# Mutations in a minibinder against an NlpC/P60 protein

The target is an NlpC/P60 domain-containing protein from *Methylophilus*.

Target sequence: MNKSVIRLAALMVSMLLCQCKSVAAPGDDKRWQNAYSYTQDQAMENQSAISGSWSEKVEEIMISALSLTGVDYKYGGRSPETGFDCSGFVQYVFKHAAQISLPPSARTISEMGDAVKREDLQPGDLVFFNTLRSAFSHVGIYVGNNQFIHAPRAGAKVRIESMDERYWRTRYNGAKRLEVEASQ

Starting binder sequence: MSERARKSIQFLIDFVLHLNDNPPEEAEAKTRRDIEEEGFSEADVEQMIAIMREMLADRRRYNQ

Structure prediction before any mutation:
């Protein structure tokens, strides 16, 4: 439960000009608010309205995904209680952290969002791999520093791995960004 | 994402990586030292540690 408090406090500083609530975030830190207030005057005018909303979702996605490390892989699994397969893990994280419903397979997930170049990867982007002689057969969530988190295979657990490891580097199929717009 | 949020997420990633090679108490202690070296307040450090402990409790629940 408290995982969202620190995330919301950081993101809320970025967006507080819009809503000004007694959010009552128990983790509000005056030093953080002061630092964000100082930079808000400079950064908020041009980019914050849309970036702030997606930035909040990305932070939630990251913390949700990291909280699930160690959950067992389960073929066809879609919840922490049963375990996850690769698409079930991503589906669960995006649904619960970002209210984005994803289709059930890596292939159909790969058809969503905007393509992202390898050098432009940001935390929260989806990364895809060919692990079964089929493009886009495996999916994970990029976490920064050429690392991604995923449910890898039977006998393994949700974990962070490097995209620079030979196995993953040679199987990389690209990335997608699911930046949420209220376009419908 | 703000630089502060990015650093906070990085500490959580580091904690998870420490768990690969360390018992939970040691992984927490290493991560606490790293957070303190960055100059976060004691209140911020305790919030981060509380999140890490919740992550461990969740992992125990699901790894049976």
């Amino acid at each position: 439960m408290n995982k969202s408090v620190i995330r919301l406090a950081a993101l809320m500083v970025s967006m507080l000009l819009c809503q000004c609530k007694s959010v009552a975030a128990p983790g509000d830190d005056k030093r953080w608010q002061n630092a964000y207030s100082y930079t808000q005057d400079q950064a908020m005018e041009n980019q914050s309205a849309i970036s702030g909303s997606w930035s909040e979702k990305v932070e939630e996605i990251m913390i949700s995904a990291l909280s699930l490390t160690g959950v067992d892989y389960k073929y066809g699994g879609r919840s922490p209680e049963t375990g996850f397969d690769c698409s079930g893990f991503v589906q669960y994280v995006f649904k619960h952290a970002a209210q984005i419903s994803l289709p059930p397979s890596a292939r159909t997930i790969s058809e969503m969002g905007d393509a992202v170049k390898r050098e432009d990867l940001q935390p929260g982007d989806l990364v895809f791999f060919n692990t079964l002689r089929s493009a886009f057969s495996h999916v994970g969530i990029y976490v920064g520093n050429n690392q991604f988190i995923h449910a890898p295979r039977a006998g393994a657990k949700v974990r962070i791995e490097s995209m620079d490891e030979r196995y993953w580097r040679t199987r990389y199929n690209g990335a997608k960004r699911l930046e949420v717009e209220a376009s419908q | 994402m703000s630089e502060r949020a990015r650093k906070s997420i990085q500490f959580l990633i580091d904690f998870v990586l420490h768990l690969n090679d360390n018992p939970p108490e040691e992984a927490e202690a290493k991560t606490r030292r790293d957070i303190e070296e960055e100059g976060f307040s004691e209140a911020d450090v305790e919030q981060m540690i509380a999140i890490m402990r919740e992550m461990l409790a969740d992992r125990r629940r699901y790894n049976q």

All complexes described here are computer models, and every binding outcome is predicted from them, not measured.

## Aspartate in place of Tyr62

Tyr62, in binder helix 3, rests against target loop residues Val71 and Pro80. Aspartate here is predicted to be damaging, and the starting design remains the parent. The mutant cannot be placed reliably on the target, but a short, charged side chain probably suits this nonpolar patch poorly.

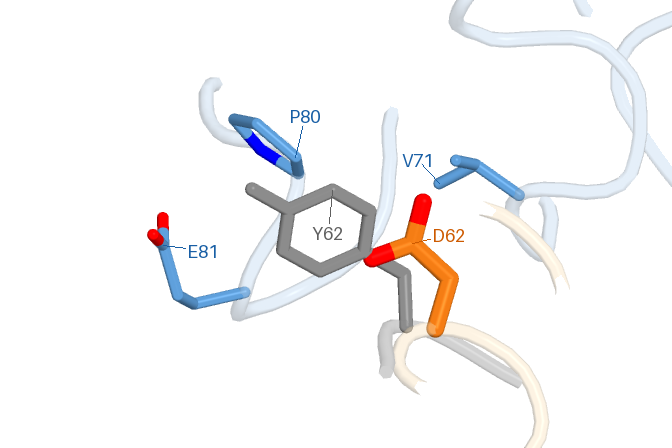
Aspartate (orange) in place of binder Tyr62 (gray), with target Val71, Pro80 and Glu81 (blue). Here and below, any dashes link polar atoms that lie close in one sampled model; the text goes by what most predictions agree on, which may be fewer bonds.

## Glutamate in place of Asp44

Asp44, in helix 3, contacts target Trp32. Lengthening it to glutamate is predicted to be tolerated, without gain, so the parent stays. The binder shifts, Glu44 only grazes target Met15, and binder Met1 leaves target Val58.

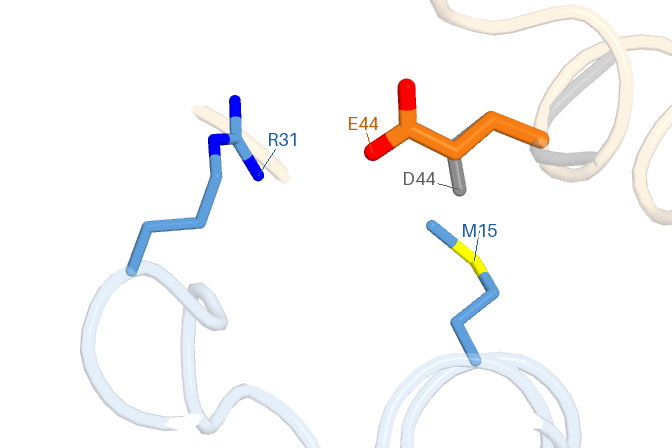
Glutamate in place of binder Asp44, with target Met15 and Arg31.

## Isoleucine in place of Arg59

Arg59, in helix 3, lies against target Thr69 and hydrogen-bonds to its backbone and side chain. The isoleucine mutant comes out far ahead in the prediction and becomes the parent.

Ile59 sits against target Ser67 and Thr69. In the shifted pose, binder Asn63 bonds to the Thr69 backbone and rests on target Gly70, while binder Met55 leaves Ser67. A compact nonpolar side chain may seat the helix better than a long, charged one.

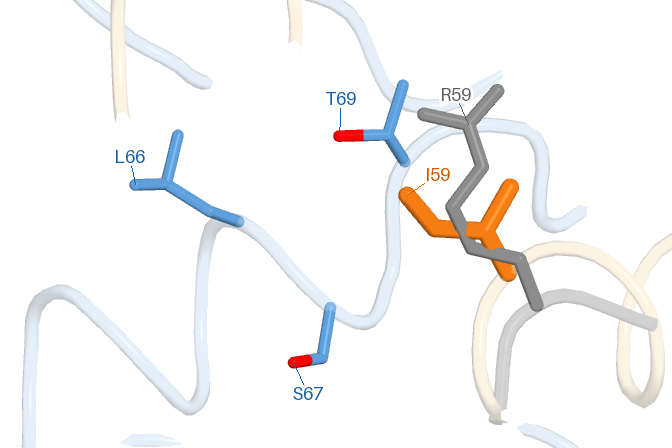
Isoleucine in place of binder Arg59, with target Leu66, Ser67 and Thr69.

## Isoleucine in place of Met55

Met55, a turn earlier in helix 3, touches Leu66 on a target helix. Isoleucine is predicted to be advantageous and is carried forward. It keeps Leu66 and adds target Ile63, suggesting that the branched side chain covers this hydrophobic surface more fully.

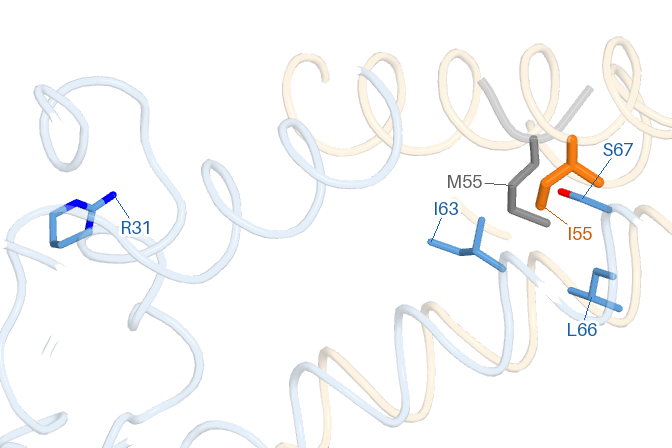
Isoleucine in place of binder Met55, with target Ile63, Leu66 and Ser67.

## Tyrosine in place of both Glu54 and Asn63

In helix 3, Glu54 skims target Met1 and Asn2, while Asn63 bonds to the target's Thr69 backbone and touches Gly70. With tyrosine at both positions, the mutant falls far behind in the prediction and is dropped.

Tyr54 meets target Ile63, and Tyr63 meets target Thr69, Gly70 and Lys157. The backbone hydrogen bond is gone, however, and a shift takes binder Ile59 off target Ser67. These losses may outweigh the added contacts, though the mutations' effects are not separated.

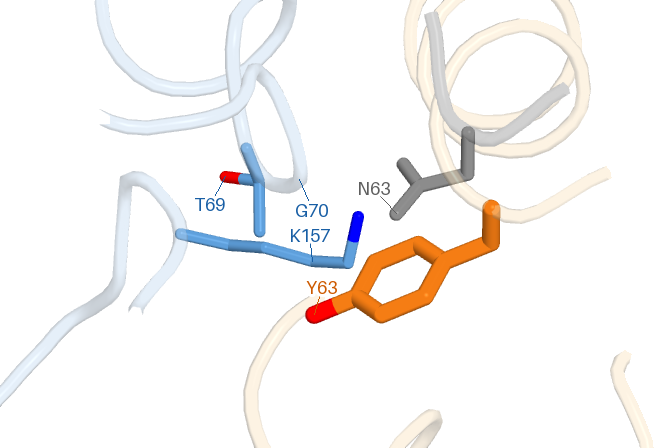
Tyrosine in place of binder Asn63, with target Thr69, Gly70 and Lys157.

## Lysine in place of Asp58

Asp58, in helix 3, touches target Ser67. Reversing its charge with lysine is predicted to be tolerated, and the parent is retained. Lys58 still reaches Ser67 in a shifted pose, so charge seems to matter little here.

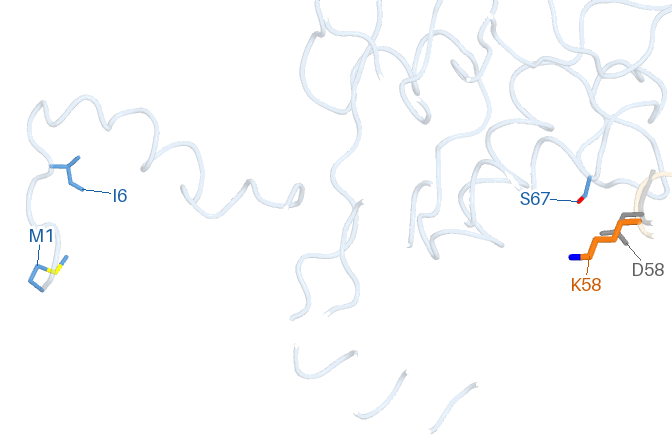
Lysine in place of binder Asp58, with target Met1, Ile6 and Ser67.

## Arginine in place of Tyr62

In the current parent, Tyr62 covers target Leu68, Val71 and Pro80. Arginine is predicted to be severely damaging and is not kept. It retains Leu68 and Val71 and bonds to the target's Ser67 backbone, but loses Pro80, while binder Asn63 loses its bond to target Thr69. As with aspartate, a charged group appears to be a poor substitute for the aromatic ring.

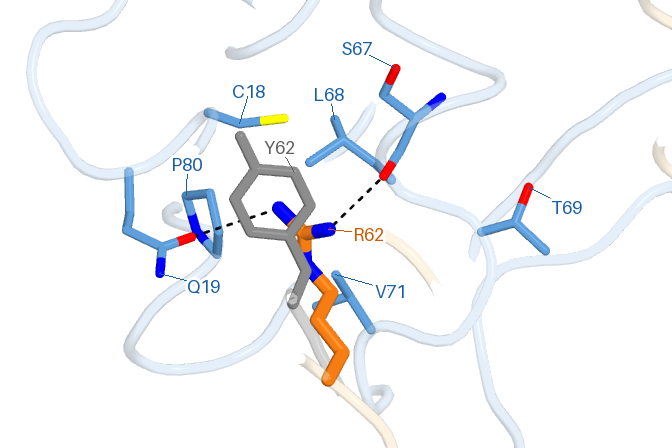
Arginine in place of binder Tyr62, with target Ser67, Leu68, Val71 and Pro80.

## Phenylalanine in place of Asn63

Binder Asn63, which bonds to the backbone of target Thr69 and rests on Gly70, now changes alone to phenylalanine. The prediction puts this mutant far behind, leaving the parent unchanged. Phe63 keeps the Gly70 contact, but its side chain cannot hydrogen-bond. Tyrosine also lost that bond, which suggests that this loop favors a small polar partner.

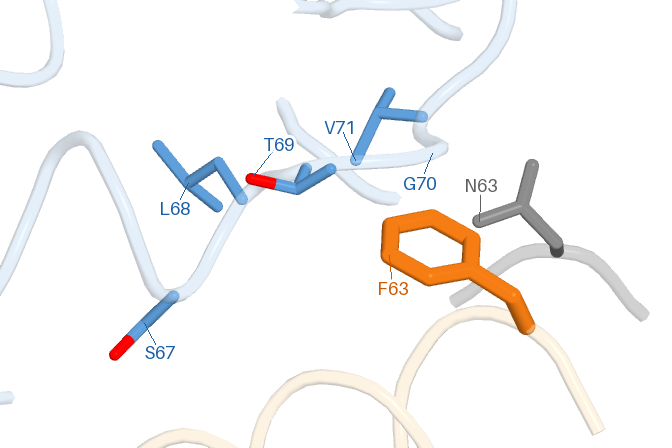
Phenylalanine in place of binder Asn63, with target Thr69, Gly70 and Val71.

## Histidine in place of Ile13

Ile13, in binder helix 1, sits among target Leu66, Val143 and Ile160. Histidine comes out behind in the prediction and is discarded. It hydrogen-bonds to target Gln147 and the Val143 backbone but gives up Leu66 and Ile160. The polar bonds apparently do not repay the lost hydrophobic contact.

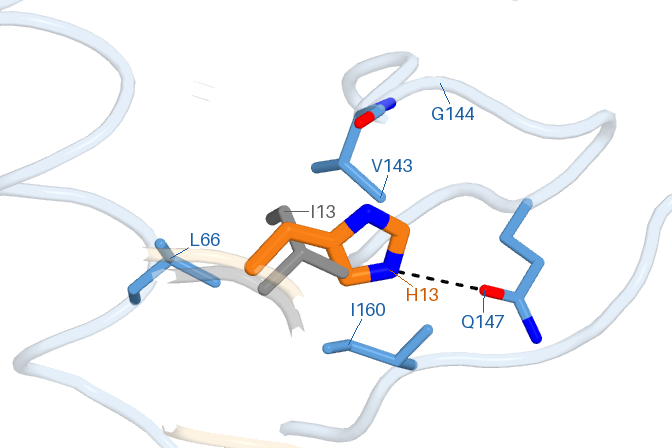
Histidine in place of binder Ile13, with target Leu66, Val143, Gln147 and Ile160.

## Phenylalanine in place of Leu17

Leu17, in helix 1, leans on target Ile160. Phenylalanine is predicted to be strongly damaging, so leucine stays. The ring reaches target Gln147 as well as Ile160, but the binder moves and its Val16 loses Ile160. The extra bulk may disturb the fit of neighboring residues.

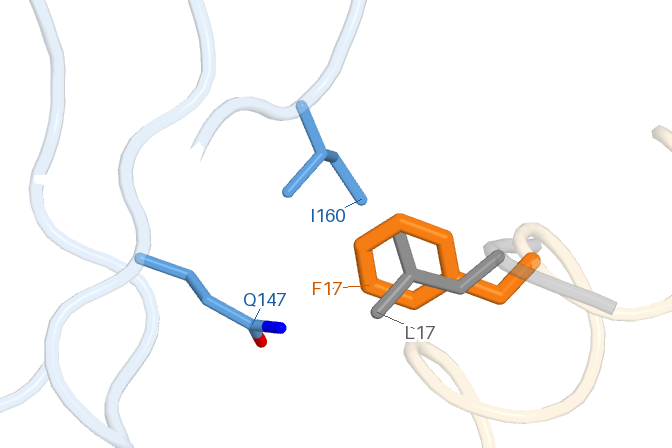
Phenylalanine in place of binder Leu17, with target Gln147 and Ile160.

## Aspartate in place of Met1, valine in place of Arg61

The binder's N-terminal Met1 touches target Val58, whereas Arg61 in helix 3 has no consistent partner. The mutant with Asp1 and Val61 comes out behind in the prediction and is set aside. Neither new residue holds a target contact. Losing methionine's nonpolar contact is a plausible cause, but valine's low helix propensity could also contribute.

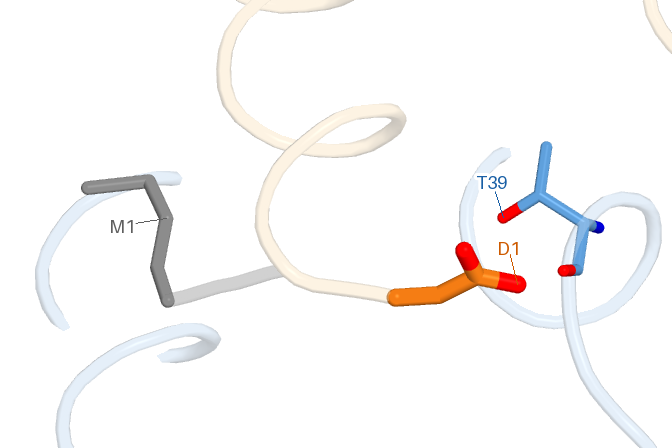
Aspartate in place of binder Met1, with target Thr39.

## Glutamate in place of Ile59, tyrosine in place of Asn63

Binder Ile59 lies against target Ser67 and Thr69, and binder Asn63 engages Thr69 and Gly70. Together, glutamate and tyrosine at these positions are predicted to be highly damaging, and neither is kept. The binder adopts a different pose in which neither residue steadily meets the target. Changing both probably removes much of helix 3's hold on this loop.

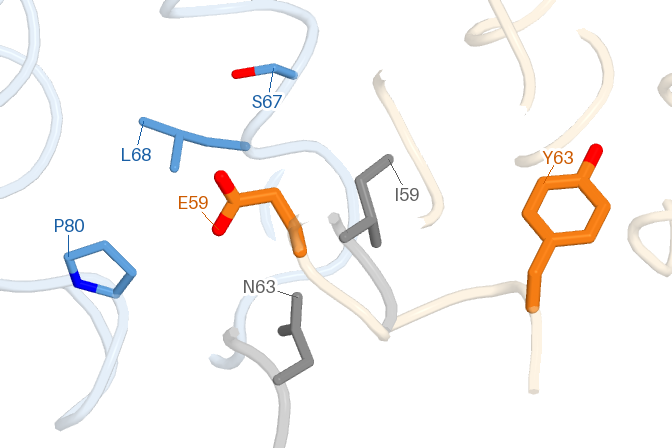
Glutamate and tyrosine in place of binder Ile59 and Asn63, with target Ser67, Leu68 and Pro80.

## Lysine in place of Ile55, arginine in place of Ile59

Binder Ile55 contacts target Ile63 and Leu66, and binder Ile59 contacts target Ser67 and Thr69. With Lys55 and Arg59, the mutant lands far behind in the prediction, and the parent stands.

Lys55 keeps Ile63 but trades Leu66 for Ser67, while Arg59 only brushes Ser67 and Thr69. Binder Val16 and Asp58 also lose contacts. The result fits the earlier preference for isoleucine over arginine at position 59, although lysine's share is unknown.

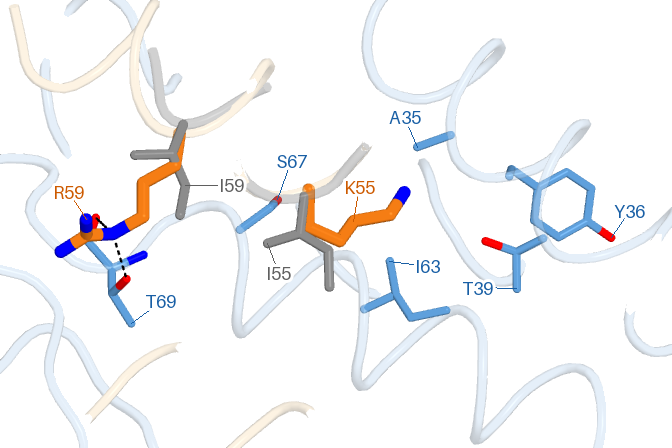
Lysine and arginine in place of binder Ile55 and Ile59, with target Ile63, Ser67 and Thr69.

## Arginine in place of Ser8, valine in place of Ile13

In helix 1, Ser8 makes no lasting target contact, while Ile13 touches target Leu66, Val143 and Ile160. The combination of Arg8 and Val13 is predicted to be advantageous, and this mutant becomes the parent.

Arg8 forms a salt bridge with target Glu59. Val13 loses Ile160 but, unlike histidine, keeps Leu66 along with Val143. The charge pair may supply the gain while valine preserves a nonpolar fit, but neither mutation is tested alone.

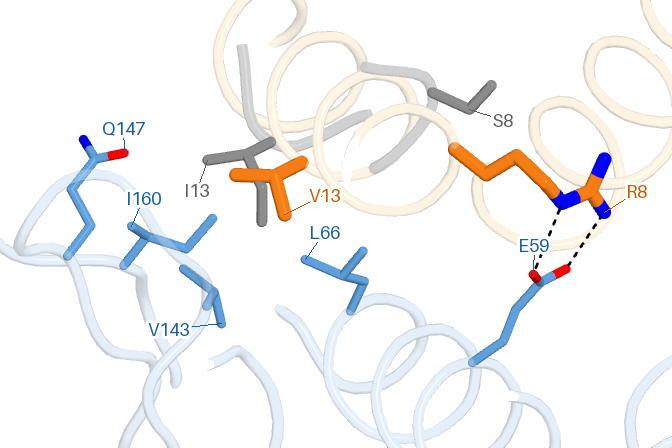
Arginine and valine in place of binder Ser8 and Ile13, with target Glu59, Leu66, Val143 and Ile160.

## Asparagine in place of Asp58

Binder Asp58 still rests on target Ser67. The asparagine mutant comes out level in the prediction and is not adopted. Asn58 adds a hydrogen bond to Ser67 without evident benefit, so this position seems to accept varied polar side chains.

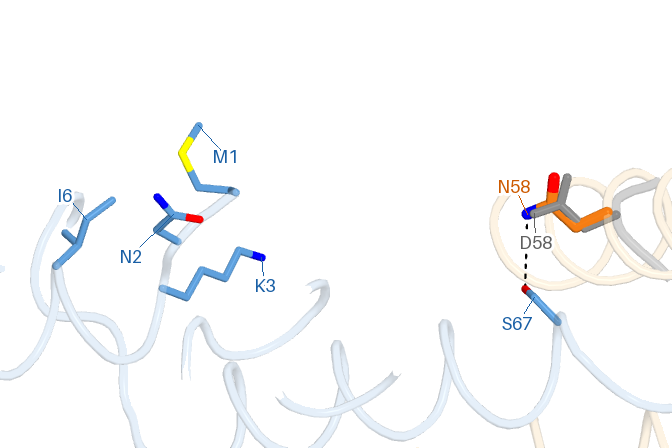
Asparagine in place of binder Asp58, with target Lys3, Ile6 and Ser67.

## Valine in place of Ala5, proline in place of Leu17

In helix 1, Ala5 just reaches target Ser55, and Leu17 contacts target Ile160. Introducing Val5 and Pro17 is predicted to be damaging, so the parent stays. Val5 settles against Ser55 and Pro17 still meets Ile160, but binder Val13 loses target Leu66. Proline, which lacks a backbone amide hydrogen, may distort the helix, though a cost from valine cannot be excluded.

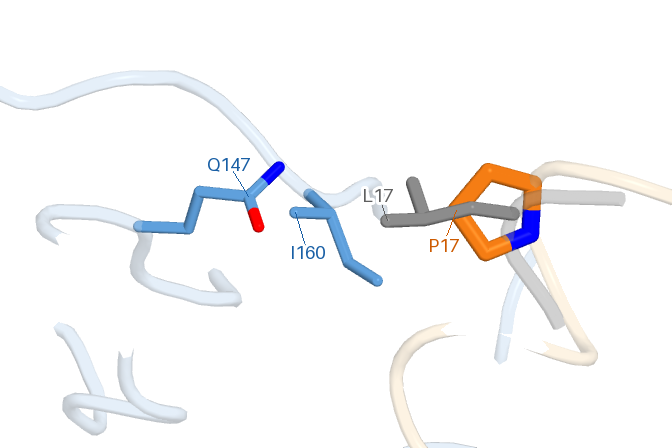
Proline in place of binder Leu17, with target Gln147 and Ile160.

## Leucine in place of Gln10, threonine in place of Arg61

Gln10, in helix 1, lightly touches target Asn145, and binder Arg61 now sits near the similarly charged target Lys3. Leu10 and Thr61 together are predicted to be tolerated but do not displace the parent. Leu10 rests on target Gly144, and Thr61 has no regular partner. The contacts do not explain why removing the like-charge pairing brings no gain.

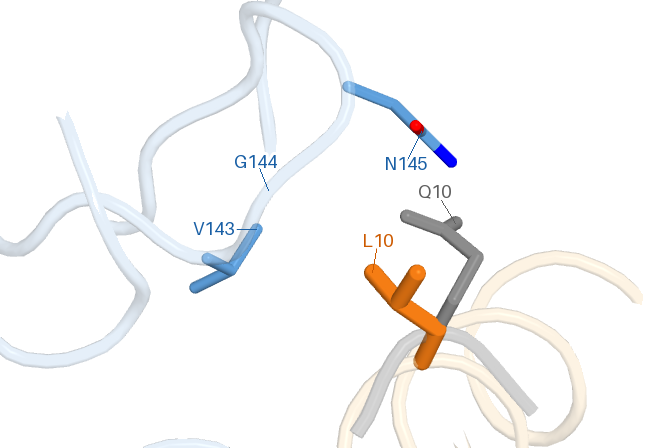
Leucine in place of binder Gln10, with target Val143, Gly144 and Asn145.

## The final design

The best design carries arginine in place of Ser8, valine in place of Ile13, and isoleucine in place of both Met55 and Arg59. It comes out far ahead of the start in the prediction, and its interface is modeled with confidence.

Final binder sequence: MSERARKRIQFLVDFVLHLNDNPPEEAEAKTRRDIEEEGFSEADVEQMIAIMREILADIRRYNQ

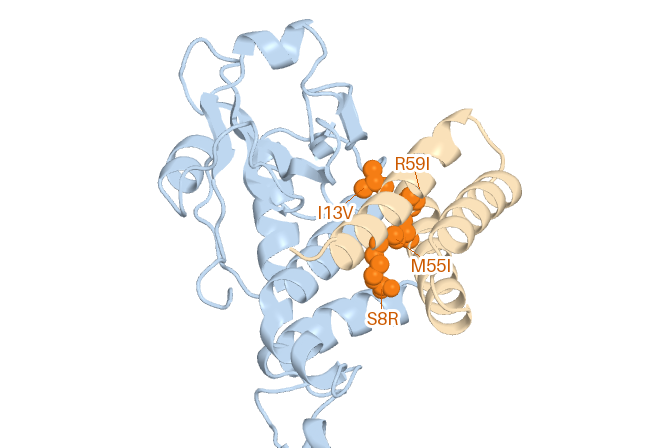
The final complex, with the target in pale blue, the binder in pale orange and side chains that differ from the start as orange spheres.

## What the predictions favor against this target

The predictions favor a mostly nonpolar face formed by helices 1 and 3. On helix 1, binder positions 13, 16 and 17 present aliphatic side chains of modest size to target Leu66, Val143 and Ile160. Binder Met1, Ile9 and Leu12 extend the face across target Val58, Met62, Ile63 and Pro123. Arginine at position 8, paired with target Glu59, is favored in combination with Val13.

On helix 3, the preferred residues are isoleucine at 55, against target Ile63 and Leu66, and isoleucine at 59, against target Ser67 and Thr69. Position 62 does best with tyrosine's ring over target Leu68, Val71 and Pro80, and position 63 with asparagine bonded to the Thr69 backbone. Binder positions 44 and 58 tolerate the polar replacements tried.

The models disfavor charged residues at binder positions 59 and 62, aromatic rings at 17 and 63, and histidine at 13. Aspartate at 1, proline at 17 and lysine at 55 are also suspect, though each appears only in a double mutant. New hydrogen bonds or extra bulk tend not to help when they displace existing nonpolar contacts.